# Substitutions in a minibinder against ribonuclease VapC

The target is the bacterial ribonuclease VapC.

Target sequence: MARALLDINVVIALLDQGHVLHRTAFRWLEREQAHGWATCPITENGVVRIMAQPAYPNHQPAARVAERLSEACRHPSHAFWPEPISLLQDGLIRWERLLGPRQITDAYLLALAATHGGRFVTFDQRVGVDVVPAAGAANLCIIEAD

Starting binder sequence: KKVKITAKFLKSNEDELDPDFSFAEYFVEVETDKGPISFEASVLNIKGEPFLHISEEVKDKLEKMGVSPKEVLKKLQ

A model of the two together, with the target as the first chain:
């Protein structure tokens, strides 16, 4: 099993006990933690930015969300992945296969996971693996709800 | 079994300036042959994917009544 780049929605579910998939995400990570997990600049930004929204249930200030995420990232199973790729790079994304702009982040994260020899892990497959020429089925993992 | 789910919209976020996040809050009533339950629920839209946000107590009660959170979420869509 390759290291798991956790999608923004998975990290949020892990941090928020009221999230309907909190238990599902936590059990998944317990089973997979020996293979390690990862964050990257985009996923860390997304988690903090979304959970700090005033409308987010039981809202917390951005600094508090960042502190909680930072503490989770100190676990030895965590790795920070730099982003050595660019959406502007020829051949990174098959743009004609995207159904809309909301798929761009998932396509990018799948490409990043493939670049690091790992998996992009999320709750729902929003983009086909064939959108990223460098990716195969081994680079994507869907966490199934209980 | 017959399950009836109704919902009353309460509010949504007024400033939808973040394309990766929105929420809406509902008052939900679920009627089954095992009786009714009512509760407040939020639907969080994160990167275009909807997720239900409810307390663990409500999750447990819905499970005992044979009502999945997916059924509730579908009604709120």
């Amino acid at each position: 099993m390759a290291r798991a780049l956790l999608d923004i929605n998975v990290v949020i579910a892990l941090l928020d006990q009221g999230h309907v998939l909190h238990r599902t995400a936590f059990r998944w990570l317990e089973r997979e933690q020996a293979h390690g997990w990862a964050t990257c600049p985009i996923t860390e930004n997304g988690v903090v930015r979304i959970m700090a929204q005033p409308a987010y249930p039981n809202h917390q200030p951005a600094a508090r969300v960042a502190e909680r995420l930072s503490e989770a990232c100190r676990h030895p199973s965590h790795a920070f992945w730099p982003e050595p790729i660019s959406l502007l790079q020829d051949g990174l994304i098959r743009w004609e296969r995207l159904l809309g702009p909301r798929q761009i982040t998932d396509a990018y994260l799948l490409a990043l996971a493939a670049t690091h020899g790992g998996r992009f892990v999320t709750f729902d497959q929003r983009v086909g693996v064939d959108v990223v020429p460098a990716a195969g089925a081994a680079n994507l993992c869907i966490i199934e709800a209980d | 079994k017959k399950v009836k789910i109704t919902a009353k919209f309460l509010k949504s976020n007024e400033d939808e300036l973040d394309p990766d996040f929105s929420f809406a809050e509902y008052f939900v009533e679920v009627e089954t042959d095992k009786g009714p339950i009512s509760f407040e629920a939020s639907v969080l839209n994160i990167k275009g994917e909807p997720f239900l946000h409810i307390s663990e107590e409500v999750k447990d009660k819905l499970e005992k009544m044979g009502v999945s959170p997916k059924e509730v979420l579908k009604k709120l869509q």

All structures and binding effects here are model predictions, and experiments might show something different.

## Asp18→Tyr, Ser42→Tyr and Glu49→Arg

The candidate with Asp18→Tyr, Ser42→Tyr and Glu49→Arg scored far below the starting design. It could not be placed reliably on the target, so its contacts are unknown. Binder Asp18 had formed a salt bridge with target Arg49 and a hydrogen bond with target Gln53. Tyrosine lacks the charge for that bridge, though any of the substitutions could have been responsible.

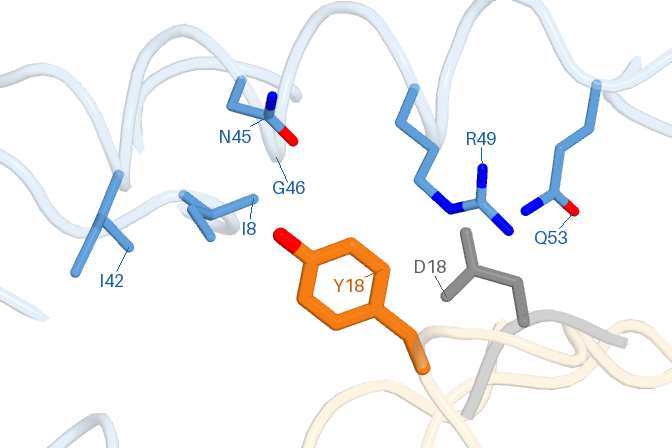
Asp18→Tyr near target Arg49 and Gln53, with the old side chain gray, the new one orange and target residues blue. Throughout, dashed lines are the polar contacts of just the one model drawn; the description keeps to bonds found in a majority of the models.

## Asp18→Thr and Lys70→Arg

Together, Asp18→Thr and Lys70→Arg were predicted to be harmful. Binder Thr18 rested against target Gln53 but lost both the salt bridge and the hydrogen bond, and binder Asp20 left target Ile50. Binder position 70 only grazed the target's C-terminus with either side chain, so the missing aspartate was the likelier cause.

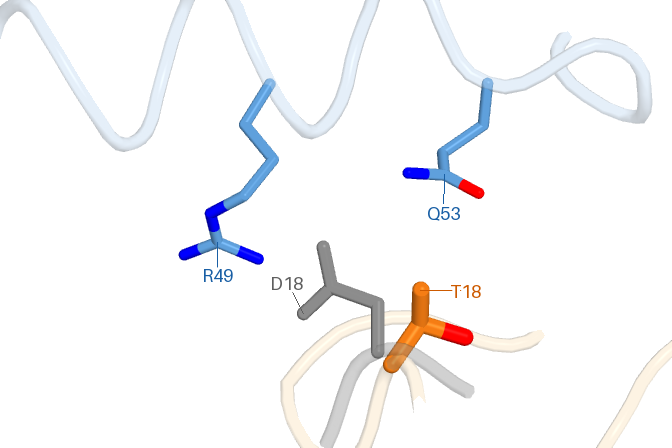
Asp18→Thr with target Arg49 and Gln53.

## Asp18→Glu and Ile46→Leu

With Asp18→Glu and Ile46→Leu, the candidate underperformed badly in silico. No dependable binding arrangement emerged. Both substitutions look mild, but glutamate carries its charge farther out, and leucine branches differently from binder Ile46, which had fitted against target Asn9 and Ile12. Shape may have mattered at either site.

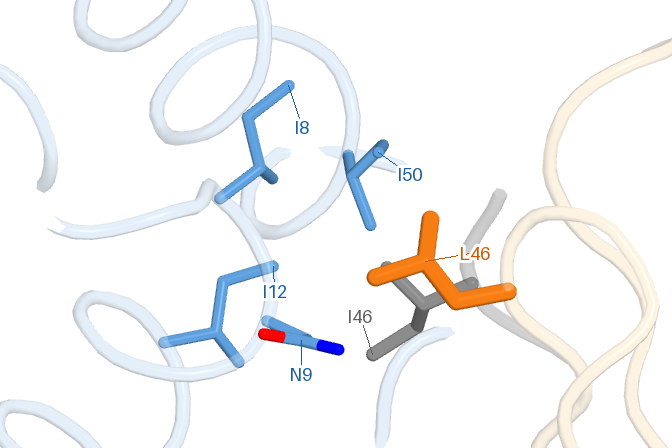
Ile46→Leu with target Ile8, Asn9, Ile12 and Ile50.

## Leu44→Met and Asp60→Trp

Leu44→Met and Asp60→Trp were predicted to be harmless, but were not kept. Flexible binder Met44 preserved leucine's contacts with target Tyr56 and Pro57 and also reached His19. Binder Trp60 gave up a salt bridge with target Arg23, and binder Asp18 lost its hydrogen bond. These losses were either minor or offset by the gains.

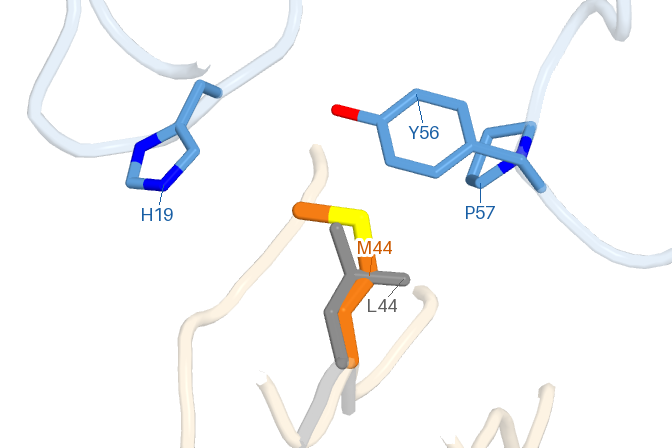
Leu44→Met with target His19, Tyr56 and Pro57.

## Phe21→Tyr, Phe23→Lys and Phe51→Met

Combining Phe21→Tyr, Phe23→Lys and Phe51→Met gave what was expected to be a much weaker binder, with no trustworthy placement. All were strand positions. Binder Phe21 had lain against target Ile50, Gln53 and Tyr56, and binder Phe23 against target Ala55. Binder Phe51 had nestled among target Asn9, His19, Leu21 and Phe123. Altering so much nonpolar surface probably disrupted the fit.

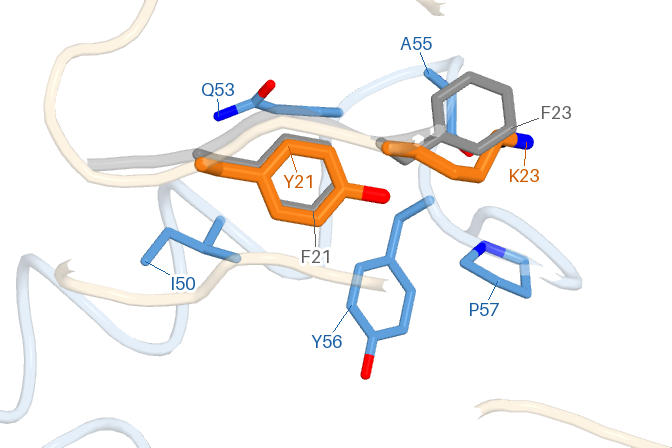
Phe21→Tyr and Phe23→Lys with target Ile50, Gln53, Ala55, Tyr56 and Pro57.

## Ile46→Met, Phe51→Ile and Pro69→Tyr

The set Ile46→Met, Phe51→Ile and Pro69→Tyr scored far below the starting design. Its position on the target was again uncertain. It reshaped both binder side chains that had touched target Asn9 and put a large ring in place of a proline beside target Val20. Hydrophobic character alone was apparently not enough.

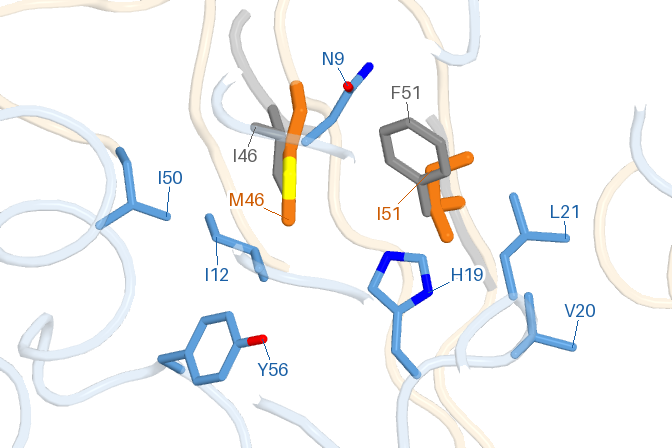
Ile46→Met and Phe51→Ile with target Asn9, Ile12, His19 and Leu21.

## Lys47→Tyr and Glu49→Gln

Lys47→Tyr with Glu49→Gln outperformed the starting design in silico, and this candidate became the best design so far. In a binder loop, Lys47 had formed salt bridges with target Asp7 and Asp106. Its replacement lay against target Ile8 and Ile50 and hydrogen-bonded to target Arg49, a setting suited to tyrosine's nonpolar ring and polar tip.

Binder Glu49 had sat near the like charge of target Asp124. Neutral glutamine presumably relieved that repulsion, and it touched target Arg126. Binder Ile46 also gained a backbone hydrogen bond to target Asn9. Neither substitution was tested alone, so the credit was shared.

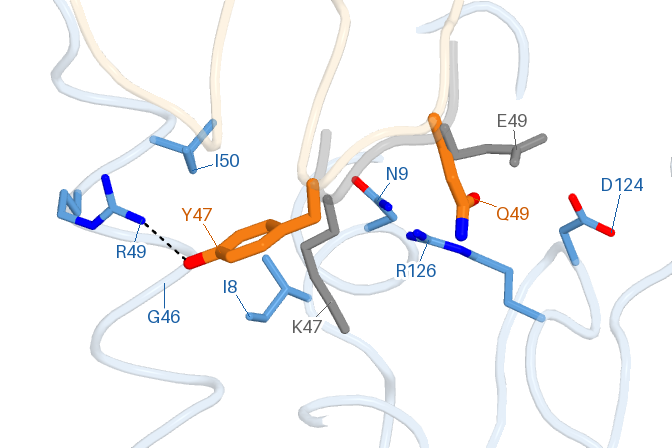
Lys47→Tyr and Glu49→Gln with target Ile8, Arg49, Ile50, Asp124 and Arg126.

## Asp18→Ala and Leu44→Val

The pair Asp18→Ala and Leu44→Val was predicted to be very harmful relative to the new best design so far. Binder Ala18 could form neither of aspartate's polar interactions. Binder Val44 still met target Tyr56 and Pro57, but nearby binder Ile46 lost hold of target Asn9 and Ile12. New hydrogen bonds from binder Gln49 evidently did not compensate.

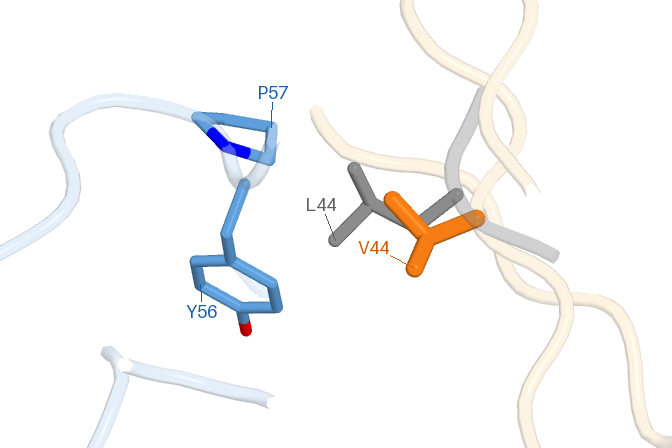
Leu44→Val with target Tyr56 and Pro57.

## Phe23→His, Ser42→Ala and Leu52→Ile

Phe23→His, Ser42→Ala and Leu52→Ile scored far below the best design so far. Binder His23 kept target Ala55 but lost Pro57, while binder position 42 remained marginal. Binder Ile52 retained both the backbone hydrogen bond and the side-chain contact with target Val20. Such small contact changes did not explain so large a drop.

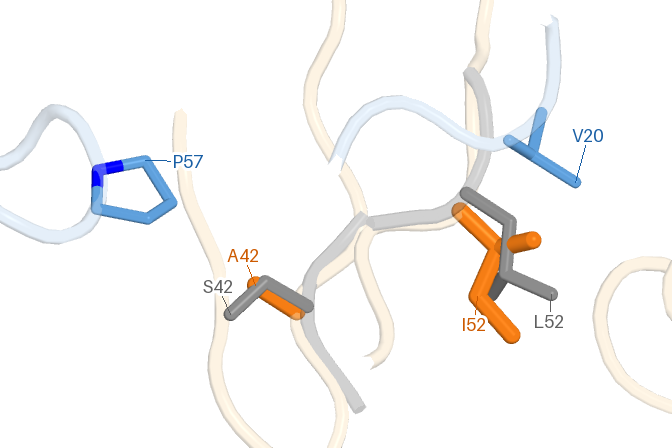
Leu52→Ile and Ser42→Ala with target Val20 and Pro57.

## Phe23→Val and Lys59→Ile

Phe23→Val and Lys59→Ile were predicted to be helpful, and both entered the best design so far. Binder Val23 touched target Ala55 but no longer Pro57. In the binder's first helix, Ile59 lost lysine's hydrogen bonds to the backbone of target Gln17 and His19 and only brushed Val20. The contacts did not account for the gain, although removing a positive charge near target Arg23 may have helped.

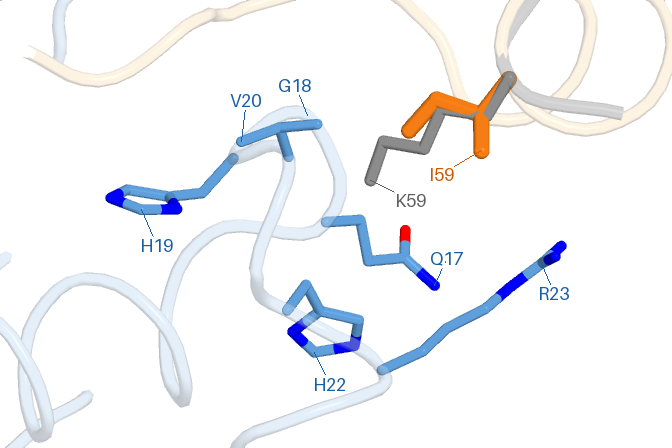
Lys59→Ile with target Gln17, His19, Val20 and Arg23.

## Asp15→Asn and Glu56→Val

With Asp15→Asn and Glu56→Val, the candidate scored level with the best design so far and was set aside. Binder position 15 had no lasting target contact either way. Binder Val56 stayed against target Gln17 while giving up glutamate's salt bridge with target Arg23, suggesting that this bridge contributed little.

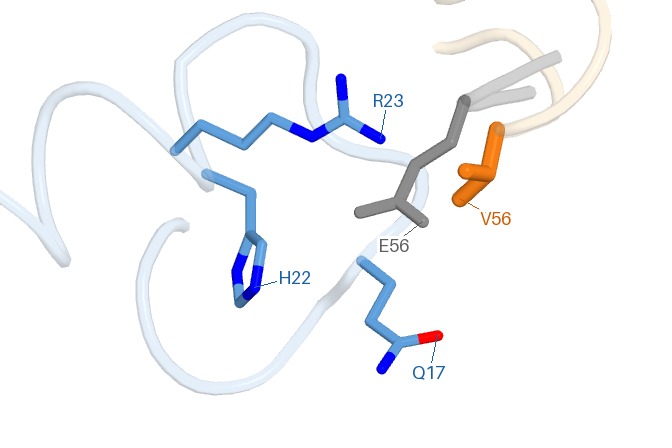
Glu56→Val with target Gln17, His22 and Arg23.

## Asp15→Asn and Lys70→Glu

Asp15→Asn and Lys70→Glu were predicted to be harmless and were not retained. Binder Gln49 shifted from target Arg126 to Asp124. Binder position 70 still only skimmed target Ala145, which may be why reversing its charge mattered so little.

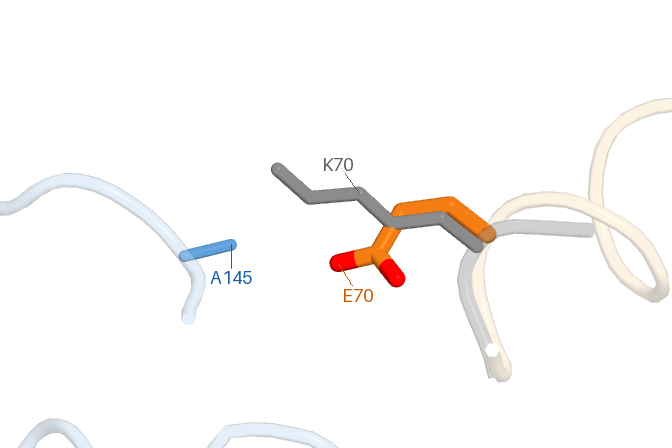
Lys70→Glu with target Ala145.

## Val23→Tyr, Gln49→Glu and Leu52→Pro

The candidate carrying Val23→Tyr, Gln49→Glu and Leu52→Pro was expected to be a far weaker binder. Binder Tyr23 kept target Ala55. Binder Glu49 gained a salt bridge with target Arg126 but brought negative charge back beside target Asp124. Binder Pro52, which has no backbone NH, lost the hydrogen bond with target Val20, and binder Pro69 also left that residue. Both repulsion and broken backbone pairing were plausible causes.

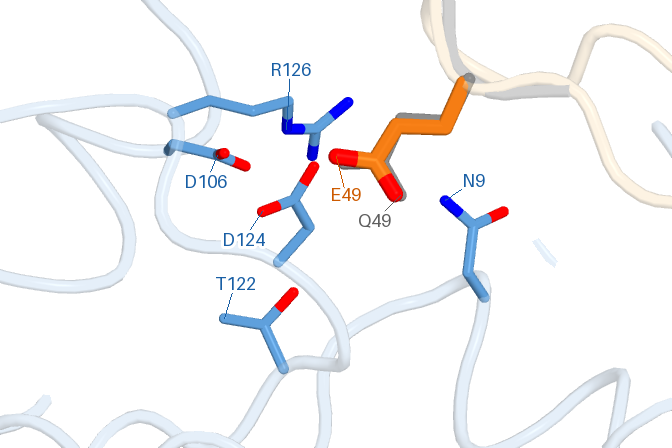
Gln49→Glu with target Asp124 and Arg126.

## Phe21→Tyr and Phe51→Tyr

Phe21→Tyr with Phe51→Tyr underperformed in silico. Binder Tyr51 kept its neighbors and added hydrogen bonds to target Asn9 and Asp124. However, binder Tyr21 lost target Ala55, and binder Ile46 lost its backbone bond to target Asn9. A buried hydroxyl must shed water and find room, costs that new hydrogen bonds may not have repaid.

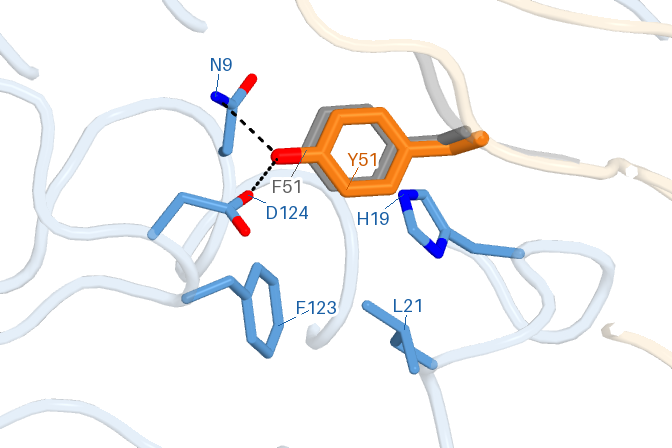
Phe51→Tyr with target Asn9, His19, Leu21, Phe123 and Asp124.

## Tyr47→Ser and Leu52→Ile

Tyr47→Ser and Leu52→Ile were predicted to be strongly harmful. Small binder Ser47 lost tyrosine's contacts with target Ile8, Arg49 and Ile50, as well as its backbone bond to target Arg126. That offered a ready explanation. Yet binder Ile52, despite unchanged contacts, had now appeared in another sharp decline and could not be cleared.

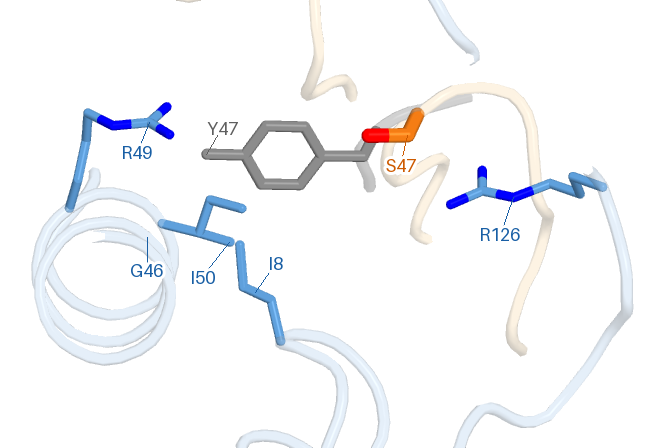
Tyr47→Ser with target Ile8, Arg49, Ile50 and Arg126.

## Tyr26→Phe, Ile54→Leu and Glu56→Val

Tyr26→Phe, Ile54→Leu and Glu56→Val scored above the best design so far and were all carried forward. Binder Leu54 kept its backbone hydrogen bond with target Gly18 and newly reached Val20, while binder Ile59 settled against target Gly18. Binder Phe26 made no stable target contact, and binder Val56, again without the salt bridge, had earlier been part of a neutral pair. Closer nonpolar packing on this target loop was therefore a reasonable, unproven explanation.

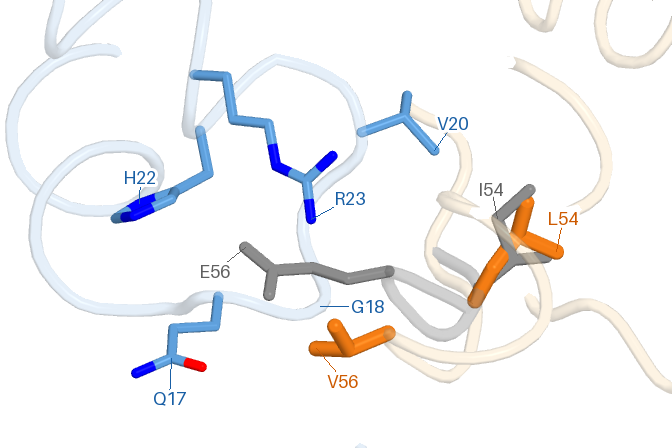
Glu56→Val and Ile54→Leu with target Gln17, Gly18, Val20 and Arg23.

## Asn13→Tyr, Asp15→Asn and Ser42→Thr

Asn13→Tyr, Asp15→Asn and Ser42→Thr performed about the same in silico as the best design so far, which stayed unchanged. Binder Tyr13 touched target Ala55 as asparagine had, and binder Thr42 still hardly reached target Pro57. Binder Asn15 gained a hydrogen bond to target Gln53, perhaps too exposed to water to count for much.

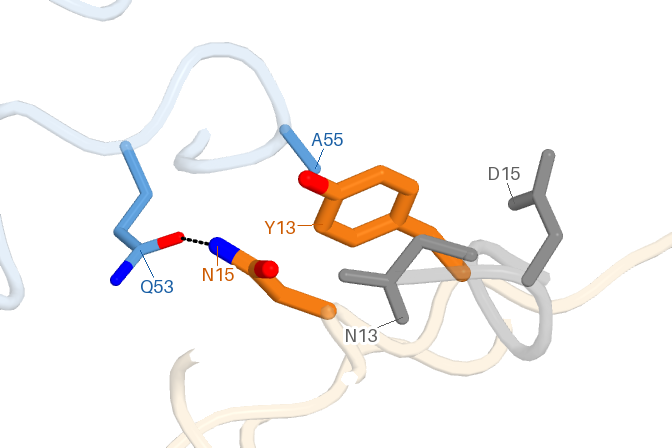
Asn13→Tyr and Asp15→Asn with target Gln53 and Ala55.

## Phe21→Tyr, Val23→Asp and Phe51→His

Phe21→Tyr, Val23→Asp and Phe51→His gave a candidate expected to be a much weaker binder. Binder Tyr21 kept its contacts, but binder Asp23 drew back from target Ala55. Binder His51 hydrogen-bonded to target Asn9 and lost Leu21. Polar groups probably suited these largely nonpolar patches poorly.

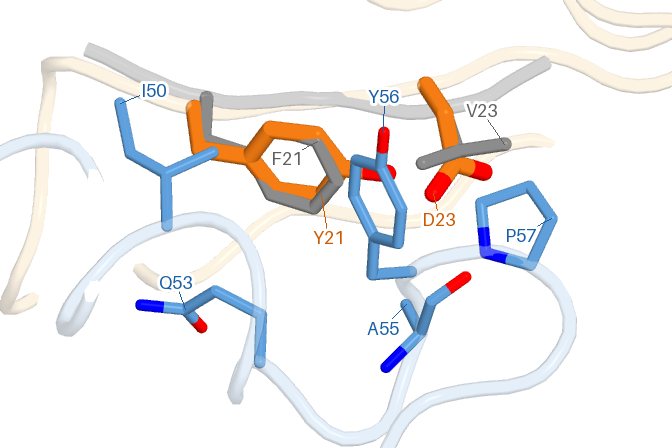
Phe21→Tyr and Val23→Asp with target Ile50, Gln53, Ala55 and Tyr56.

## Asp20→Ser, Leu44→Phe and Tyr47→Leu

Asp20→Ser, Leu44→Phe and Tyr47→Leu scored far below the best design so far. Binder Ser20 lost the salt bridge with target Arg49, and binder Phe44 traded target Pro57 for His19. Binder Leu47 held only a backbone bond to target Arg126, losing Ile8, Arg49 and Ile50. Releasing so much of the surface around target Arg49 probably contributed.

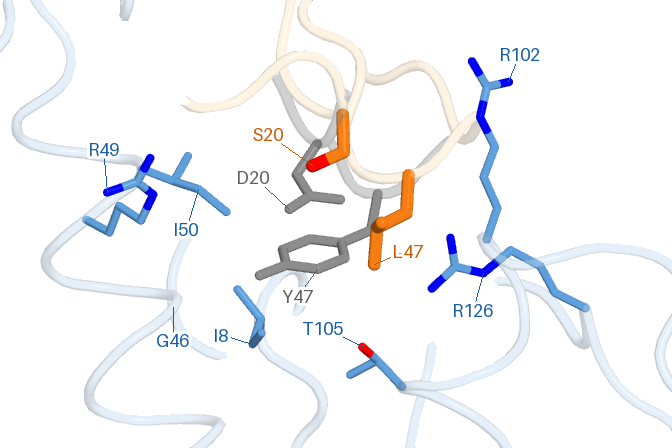
Tyr47→Leu and Asp20→Ser with target Ile8, Arg49, Ile50 and Arg126.

## The resulting design

The best design overall carried Phe23→Val, Tyr26→Phe, Lys47→Tyr, Glu49→Gln, Ile54→Leu, Glu56→Val and Lys59→Ile. It scored far above the starting design, and its interface was modelled with confidence.

Final binder sequence: KKVKITAKFLKSNEDELDPDFSVAEFFVEVETDKGPISFEASVLNIYGQPFLHLSVEVIDKLEKMGVSPKEVLKKLQ

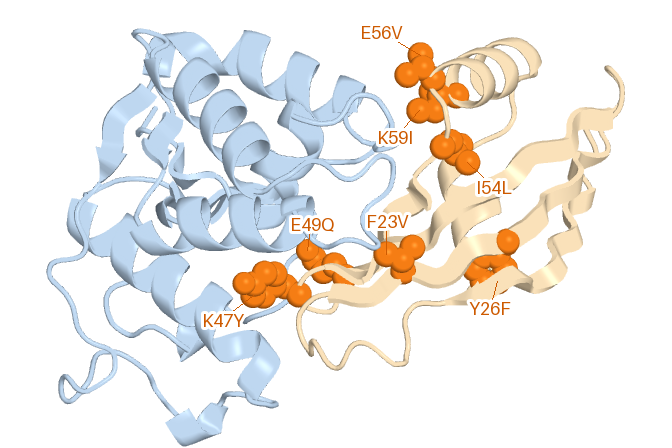
The final complex, with the target pale blue, the binder pale orange and side chains that differ from the start as orange spheres.

## What the predictions favor against VapC

Around target Arg49, the predictions favor aspartates at binder positions 18 and 20, plus Tyr47, whose ring also covers target Ile8 and Ile50. Every candidate replacing one of these fared worse, though always with other substitutions present. Beside target Asp124, they favor neutral glutamine at binder position 49.

For the nonpolar core of the interface, they favor binder Phe21 against target Ile50 and Tyr56, binder Ile46 against target Ile12, and binder Phe51 against target Leu21 and Phe123. Binder position 44 accepted leucine or methionine, and valine sufficed at position 23. Along target Gly18 and Val20, they favor backbone pairing through binder Leu52 and Leu54, with Ile59 alongside.

They weigh against polar replacements for the interface phenylalanines, charge at binder position 23, and proline or isoleucine at position 52. Peripheral binder positions 13, 15 and 70 appeared tolerant, and individual salt bridges to target Arg23 seemed dispensable.